Scientist: A histidine sits in a loop at one edge of this site, beside a helical face of mixed greasy and charged side chains. The target is a DUF4276 family protein from Mucilaginibacter, possibly just one domain of it.

Target: MKKIGLVGEAPHDTRCIEVVLSKIFPDFTYLTLLNNIHGSQLDQQQPTKRLLRIEYELKKPDLVVIIRDLDSLHSDRNKKKQRLEIFNAFKSIVDKKAIFLLNIYEIEALILADIEKFGSLYNCAVPEYDDPSGVIDPKGELKKISKRYNEVKNLELFHLLDIDKLIAKCSYFKDFLKKFEKAVA

Starting 70-residue minibinder: YSKEELEEIKEELDEWFAEILEQIQENYKRRKRKAKSKEEKKEAIAILDKELVMLLNAIRTTDEMIKQLQ

The predicted pose of the binder on its target:
């Protein structure tokens, strides 16, 4: 049985991705690493690398998924380069047993990919999104659609999402899943 | 890890946690200055509280992991 470590910007981000991965790969064990480290602290490489190495040695995951929001659009090559540099540093800490999930614009883009589930949960009319990764501030879009929504609700929503819609509308997520399948084979 | 190495690691991480606390406080001051509505002021306090809880949990779990390495 494989152990999959998850590193994210906040605790519920890793739980949301765990929900999605568990639907596709239910036989793996998932565990959160750096559980109390905010995304802004992940940019501080030396102390974070130290903490990640300690946790990796104690928990011994077979693969680590590093989850980050780009907080920009796909065209922002400088921001993508910055995120990739940090990922490569963390990859070296875990014996190169890591893959990167870079959410474009942010993790809430995946909710936009199956926006009908959001509408059903909040009983409201929803717009259509052909390209969720092209939406600026998807979290803000969700808050405009329903005032009852905030990011704490993401875990409940992720339980409802249709994986096929995520893959169909978010090519970055499809590409990640292909890499994940190869890494766990 | 030797005892000396673990003490150095703990000192390094404690200094980092102190820097994080300063960042949390500065971020709160900025959000408070920018807040115009009652809802924005409540959100600034909620974010501060969440960030402080995360920091306290980070400190506690780090101490636990260092103990396991001893």
């Amino acid at each position: 049985m494989k152990k999959i470590g998850l590193v994210g910007e906040a605790p519920h981000d890793t739980r949301c991705i765990e929900v999605v991965l568990s639907k596709i790969f239910p036989d793996f064990t998932y565990l959160t690493l750096l559980n109390n480290i905010h995304g802004s602290q992940l940019d501080q490489q030396q102390p974070t690398k130290r903490l990640l190495r300690i946790e990796y040695e104690l928990k011994k995951p077979d693969l680590v998924v590093i989850i980050r929001d780009l907080d920009s659009l796909h065209s922002d090559r400088n921001k993508k380069k910055q995120r990739l540099e940090i990922f490569n540093a963390f990859k070296s800490i875990v014996d190169k047993k890591a893959i990167f999930l870079l959410n474009i614009y942010e993790i809430e883009a995946l909710i936009l990919a199956d926006i009908e589930k959001f509408g059903s949960l909040y009983n409201c009319a929803v717009p259509e999104y052909d390209d969720p990764s092209g939406v600026i501030d998807p979290k803000g879009e969700l808050k405009k659609i329903s005032k009852r929504y905030n990011e704490v609700k993401n875990l409940e929503l992720f339980h409802l999402l249709d994986i096929d819609k995520l893959i169909a509308k978010c090519s970055y997520f499809k590409d990640f899943l292909k890499k994940f399948e190869k890494a766990v084979a | 890890y030797s005892k000396e190495e673990l003490e150095e690691i703990k000192e390094e991480l404690d200094e980092w946690f102190a820097e994080i606390l300063e960042q949390i406080q500065e971020n709160y001051k900025r959000r408070k200055r920018k807040a115009k509505s009652k809802e924005e002021k409540k959100e600034a306090i909620a974010i501060l509280d969440k960030e402080l809880v995360m920091l306290l949990n980070a400190i506690r779990t780090t101490d636990e992991m260092i103990k396991q390495l001893q």

Colleague: Two binder helices lie against that surface. The structures and binding outcomes here are all model predictions, and experiments might show something different.

Scientist: With the starting design as the reference, the first mutant has Y1I, A58K and M65F. The binder's Tyr1 touches target Glu57, Ala58 touches target Asn36, and Met65 lies against target Ile54, Glu55 and Leu58. Do these edits reduce affinity?

Colleague: Yes, predicted affinity falls, and the mutant has no reliable placement on the target. A rigid phenylalanine may fit less easily than flexible methionine, but any of the edits could be responsible.

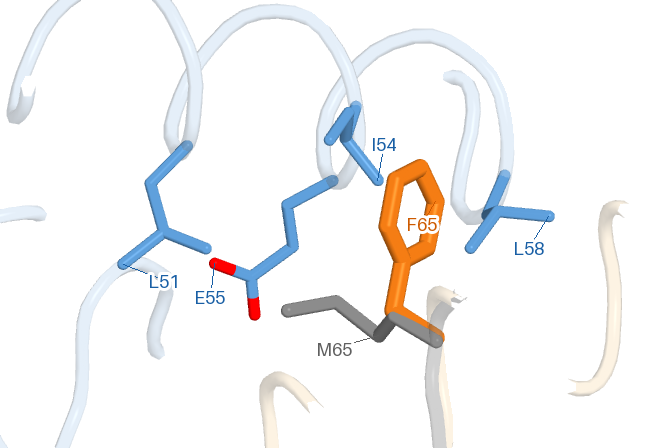
M65F overlaid on the reference pose near target Leu51, Ile54, Glu55 and Leu58, with the old side chain gray, the new one orange and target residues blue. The close-ups each come from a single predicted structure, whose polar contacts are dashed; the text goes by what most predictions agree on, which may be fewer bonds.

Scientist: Explain what Y1F, L55Y and A58G do to binding. The binder's Tyr1 meets target Glu57, Leu55 has no lasting contact, and Ala58 meets target Asn36.

Colleague: They enhance predicted binding, so this becomes the reference. Phe1 rests against target Arg53 as well as Glu57, Gly58 only grazes target Asn36, and Tyr55 makes no lasting contact. The Phe1 ring may suit the hydrocarbon stems of those charged residues, though its contribution isn't isolated.

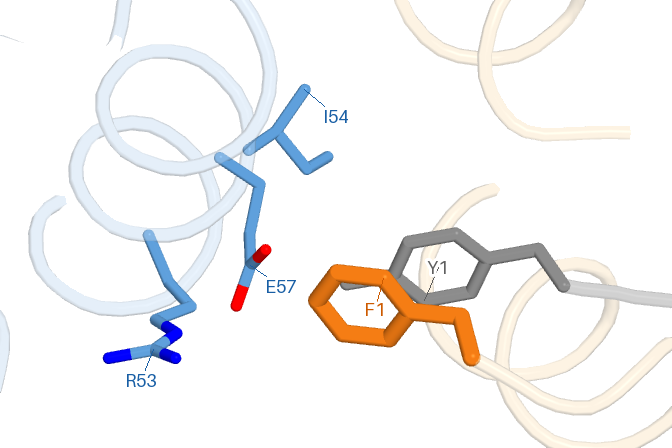
Y1F beside target Arg53, Ile54 and Glu57.

Scientist: The binder's Glu12 forms a salt bridge with target Arg50, Phe17 touches target Ile37, and Thr62 touches target Leu51. Do E12K, F17D and T62K sacrifice binding strength?

Colleague: Yes, predicted strength is sacrificed, and the pose becomes uncertain. Lys12 would put like charges together, while the other edits bring charges up to greasy side chains. Each is a plausible cost.

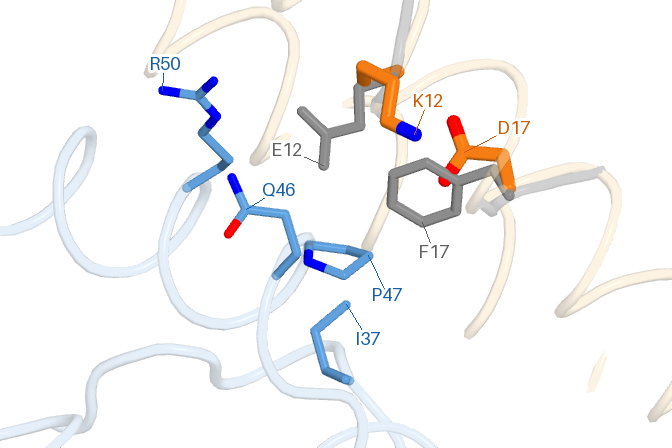
E12K and F17D overlaid on the reference pose near target Ile37, Pro47 and Arg50.

Scientist: What are F1Y, F17L and M65R likely to do to binding? The binder's Phe1 contacts target Arg53 and Glu57, Phe17 contacts target Ile37, and Met65 covers target Ile54, Glu55 and Leu58.

Colleague: Likely diminish it greatly, with no dependable pose predicted. Arginine could in principle pair with target Glu55, but its charge would also lie by two hydrophobic residues. Tyr1 was workable in the starting design, so positions 17 and 65 look more suspect.

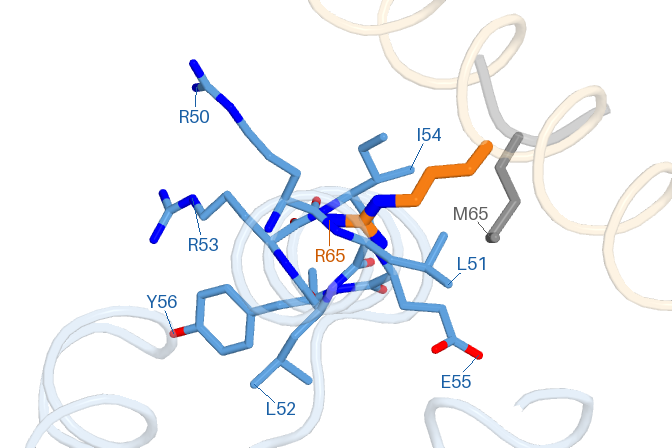
M65R overlaid on the reference pose near target Leu51, Ile54 and Glu55.

Scientist: The binder's Thr62 sits against target Leu51, and Gln68 against target Leu58. Is it true that T62V and Q68N would leave binding unaffected?

Colleague: No, predicted binding drops sharply, and the placement is unresolved. Valine swaps threonine's hydroxyl for a methyl, which seems reasonable beside a leucine, and asparagine shortens glutamine's reach by one carbon. The contacts don't explain so large a loss.

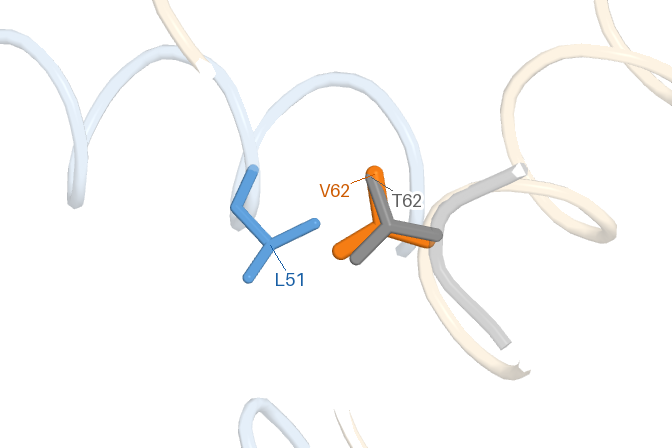
T62V overlaid on the reference pose beside target Leu51.

Scientist: Does the E12M, I20V, I66Y mutant still hold onto the target as well as before? In the reference, Glu12 pairs with target Arg50, Ile20 touches target Gln41, and Ile66 touches target Ile54.

Colleague: No, it is predicted to hold on less well, without a trustworthy pose. Methionine cannot make the salt bridge, valine offers less surface, and tyrosine may crowd target Ile54.

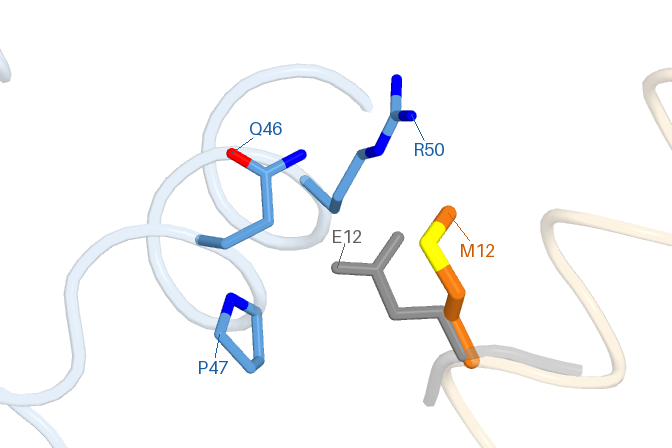
E12M overlaid on the reference pose near target Gln46, Pro47 and Arg50.

Scientist: The binder's Glu19 just brushes target Gln44, and Met65 lies on target Ile54, Glu55 and Leu58. Do E19Q and M65F reduce affinity?

Colleague: Yes, computed affinity is lower, and no clear pose emerges. Phe65 has now appeared in two weaker mutants with different companions, which suggests the ring fits poorly, though losing the charge of Glu19 could also matter.

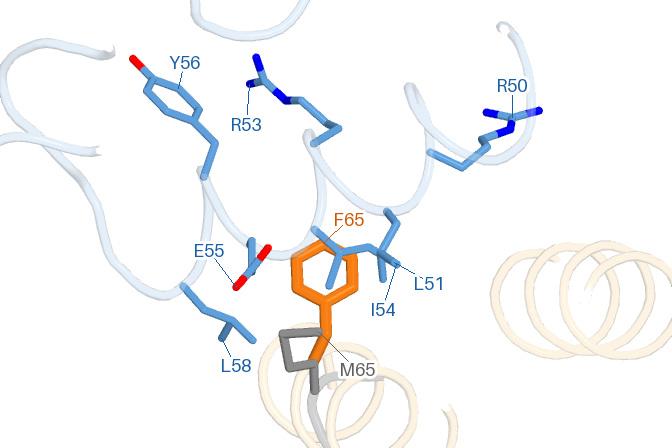
M65F overlaid on the reference pose near target Ile54, Glu55 and Leu58.

Scientist: Explain what M54F, L56Q and M65T do to binding. The binder's Met54 lies along target Asn36, Ile37 and His38, Leu56 has no persistent contact, and Met65 meets target Ile54, Glu55 and Leu58.

Colleague: They enhance predicted binding, and all three carry into the new reference. Phe54 keeps the loop contacts and adds target Pro11, Thr65 keeps methionine's partners, and Gln56 stays clear. Elsewhere, Phe1 gains target Ile54 and Leu13 gains target Leu51. Perhaps the ring covers the loop more fully while the smaller threonine lets the helices settle closer.

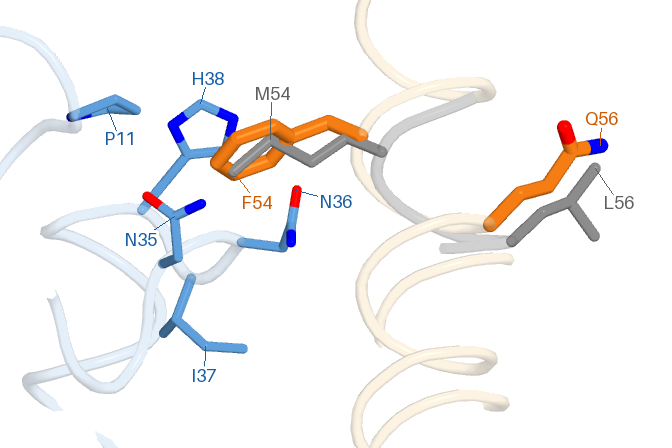
M54F and L56Q, with target Pro11, Asn35, Asn36, Ile37 and His38.

Scientist: The binder's Leu13 now touches target Pro47 and Leu51, and Thr65 touches target Ile54, Glu55 and Leu58. Do L13I and T65L sacrifice binding strength?

Colleague: Yes, a great deal of predicted strength goes, along with any convincing pose. Both new residues are hydrophobic, so shape may be the trouble. Isoleucine branches nearer the backbone than Leu13 does, and leucine at 65 is bulkier than threonine and less adaptable than methionine.

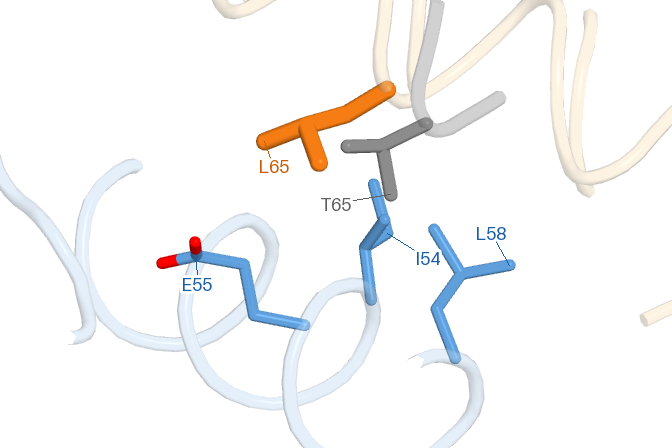
T65L beside target Ile54, Glu55 and Leu58.

Scientist: What are F54T and G58H likely to do? The binder's Phe54 spans target Pro11, Asn36, Ile37 and His38, and Gly58 skims target Asn36.

Colleague: Likely diminish binding severely, and the model finds no firm placement. Threonine probably covers too little of the loop, while histidine may not fit a spot that has accommodated alanine and glycine.

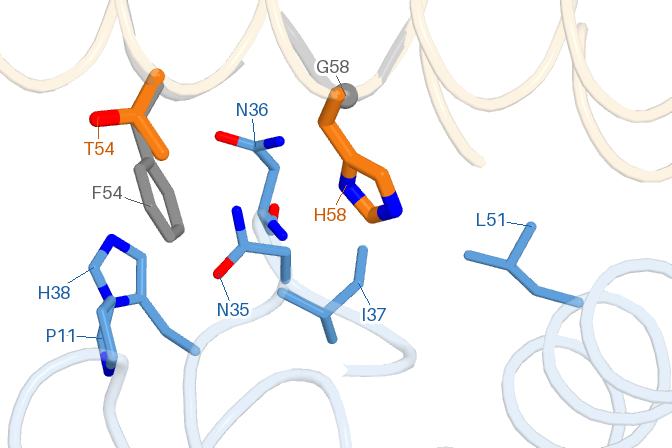
F54T and G58H overlaid on the reference pose near target Pro11, Asn36, Ile37 and His38.

Scientist: Is it true that E8R, I20L and F54I would leave binding unaffected? The binder's Glu8 has no regular partner, Ile20 meets target Gln41, and Phe54 covers target Pro11 and the His38 loop.

Colleague: No, predicted binding falls steeply, with the pose in doubt. Isoleucine stays hydrophobic but may lack the reach of methionine or phenylalanine. The charge reversal at 8 and the reshaping at 20 could contribute too.

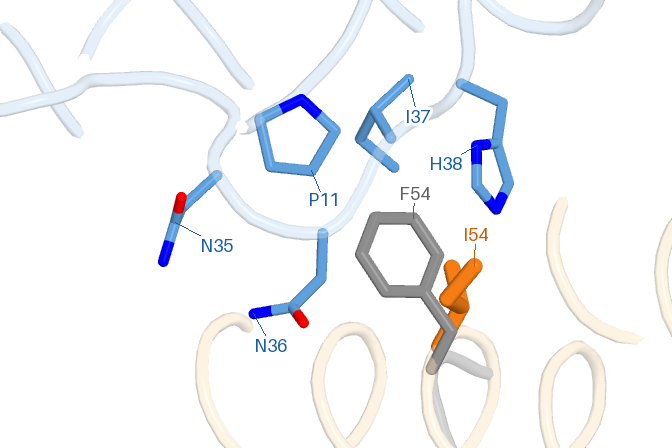
F54I overlaid on the reference pose near target Pro11, Asn36, Ile37 and His38.

Scientist: Take E12S, T62E and I66F, where the binder's Glu12 bridges to target Arg50, Thr62 meets target Leu51, and Ile66 meets target Ile54. Does this mutant hold on as well as before?

Colleague: No, its predicted hold is far weaker and its placement unclear. Serine gives up the salt bridge, glutamate puts a charge against target Leu51, and phenylalanine adds bulk, as Tyr66 did. Every replacement of Glu12 so far accompanies a loss, though never as the sole edit.

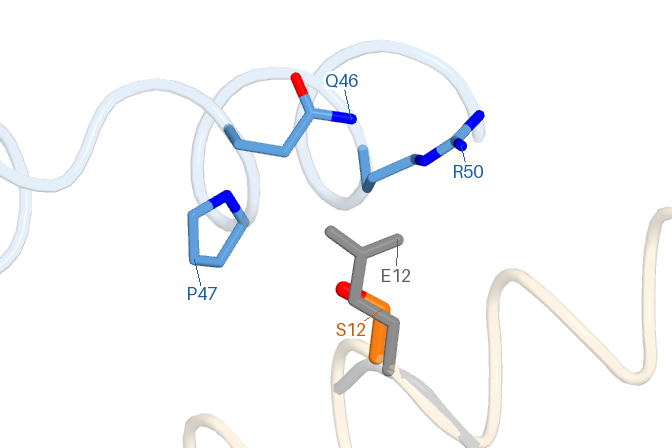
E12S overlaid on the reference pose near target Gln46, Pro47 and Arg50.

Scientist: Do E8K, I20Y and L69I reduce affinity? The binder's Glu8 lacks a stable contact, Ile20 touches target Gln41, and Leu69 lies across target Ile54, Glu57 and Leu58.

Colleague: Yes, predicted affinity is much lower, and no pose is well supported. Smaller, equal-sized and larger replacements for Ile20 have all appeared in weaker mutants, hinting at a particular fit. Ile69 may also miss contacts that leucine reaches.

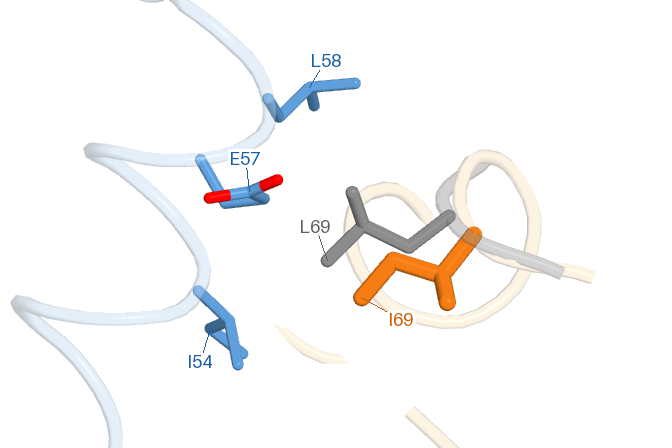
L69I overlaid on the reference pose near target Ile54, Glu57 and Leu58.

Scientist: Explain what L13Y and F54Y do to binding. The binder's Leu13 rests on target Pro47 and Leu51, and Phe54 on target Pro11, Asn36, Ile37 and His38.

Colleague: They badly impair predicted binding and leave the pose unsettled. Tyrosine may be too large at 13. At 54 it keeps the ring but adds a hydroxyl that needs room and a partner, so either edit could be responsible.

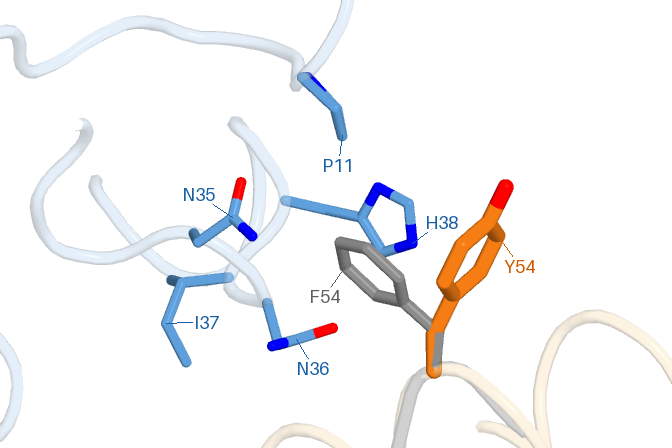
F54Y overlaid on the reference pose near target Pro11, Asn36, Ile37 and His38.

Scientist: Glu15 and Ile24, both in the binder's first helix, have no sustained target contact. Do E15A and I24V sacrifice binding strength?

Colleague: No, predicted strength improves greatly, making this the reference. Neither new residue holds a target contact, but the binder's Tyr55 now hydrogen-bonds to target His38 and Gln41 and rests against Gln41, while Thr65 loses target Glu55. Alanine favors helices, and valine might adjust how the two helices meet, letting Tyr55 engage. That indirect route is only an inference.

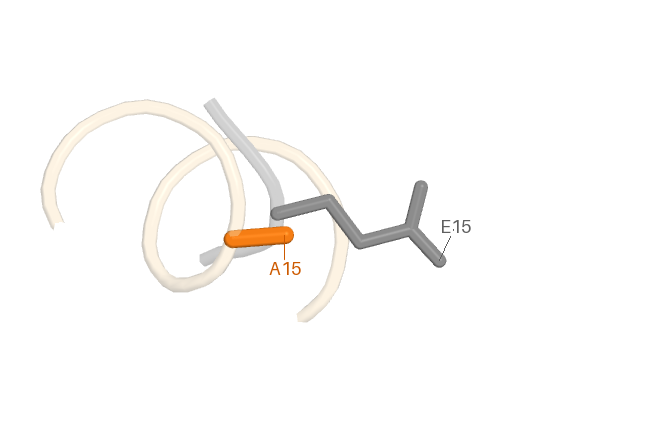
E15A, with no target residue near enough to be drawn.

Scientist: What are L13E, F17L and F54I likely to do? The binder's Leu13 touches target Pro47 and Leu51, and Phe17 grazes target Asn36 and Ile37. Phe54 covers target Pro11 and Asn35 through His38, with a backbone hydrogen bond to Asn36.

Colleague: Likely diminish binding greatly, with no credible pose predicted. Glu13 would bring a charge into a hydrophobic patch, and Leu17 and Ile54 each remove a ring near the target's loop. Both of those edits also appeared in earlier mutants that fared much worse.

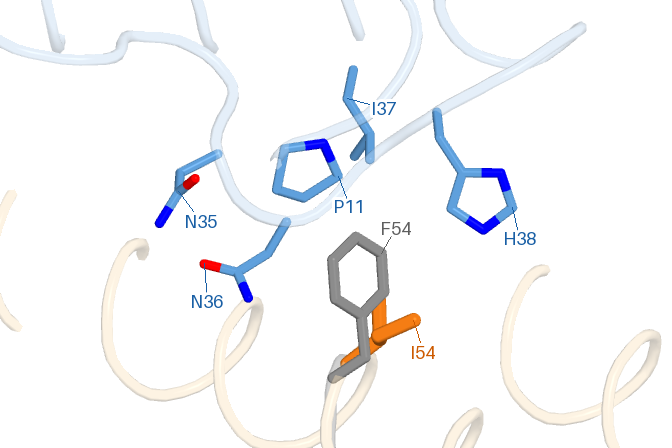
F54I overlaid on the reference pose near target Pro11, Asn35, Asn36, Ile37 and His38.

Scientist: Which design is best overall, and what does this target want?

Colleague: The best carries Y1F, E15A, I24V, M54F, L55Y, L56Q, A58G and M65T. Its modelled interface is confident, and its predicted binding is far better than the starting design's.

Final sequence: FSKEELEEIKEELDAWFAEILEQVQENYKRRKRKAKSKEEKKEAIAILDKELVFYQNGIRTTDETIKQLQ

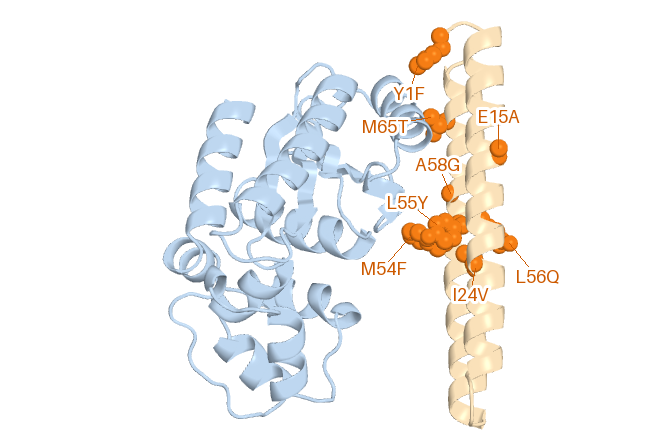
The final complex, with the target pale blue, the binder pale orange and side chains that differ from the start as orange spheres.

Colleague: At the target's loop, the predictions favor the binder's Phe54 spread over Pro11 and Asn35 through His38, a tiny residue at binder position 58, and Tyr55 hydrogen-bonding to target His38 and Gln41. The binder's Trp16, never edited, lies against target Ile37, Gln41, Pro47 and Thr48 and hydrogen-bonds to Gln44, with Ile20 also against target Gln41.

Along the target's helix, they favor an acidic binder residue at 12 for Arg50, and the binder's Leu13 and Thr62 against Leu51. Target Ile54 and Leu58 take a largely nonpolar cover from the binder's Phe1, Ile9, Thr65, Ile66, Gln68 and Leu69.

Since edits always came in groups, the cautions are tentative. The predictions argue against charges at binder positions 13, 17, 62 and 65, rings at 13, 65 and 66, and short branched side chains at 54. They favor preserving shape as well as chemistry at the interface, and keeping Ala15 and Val24, which seem to help without gripping the target themselves.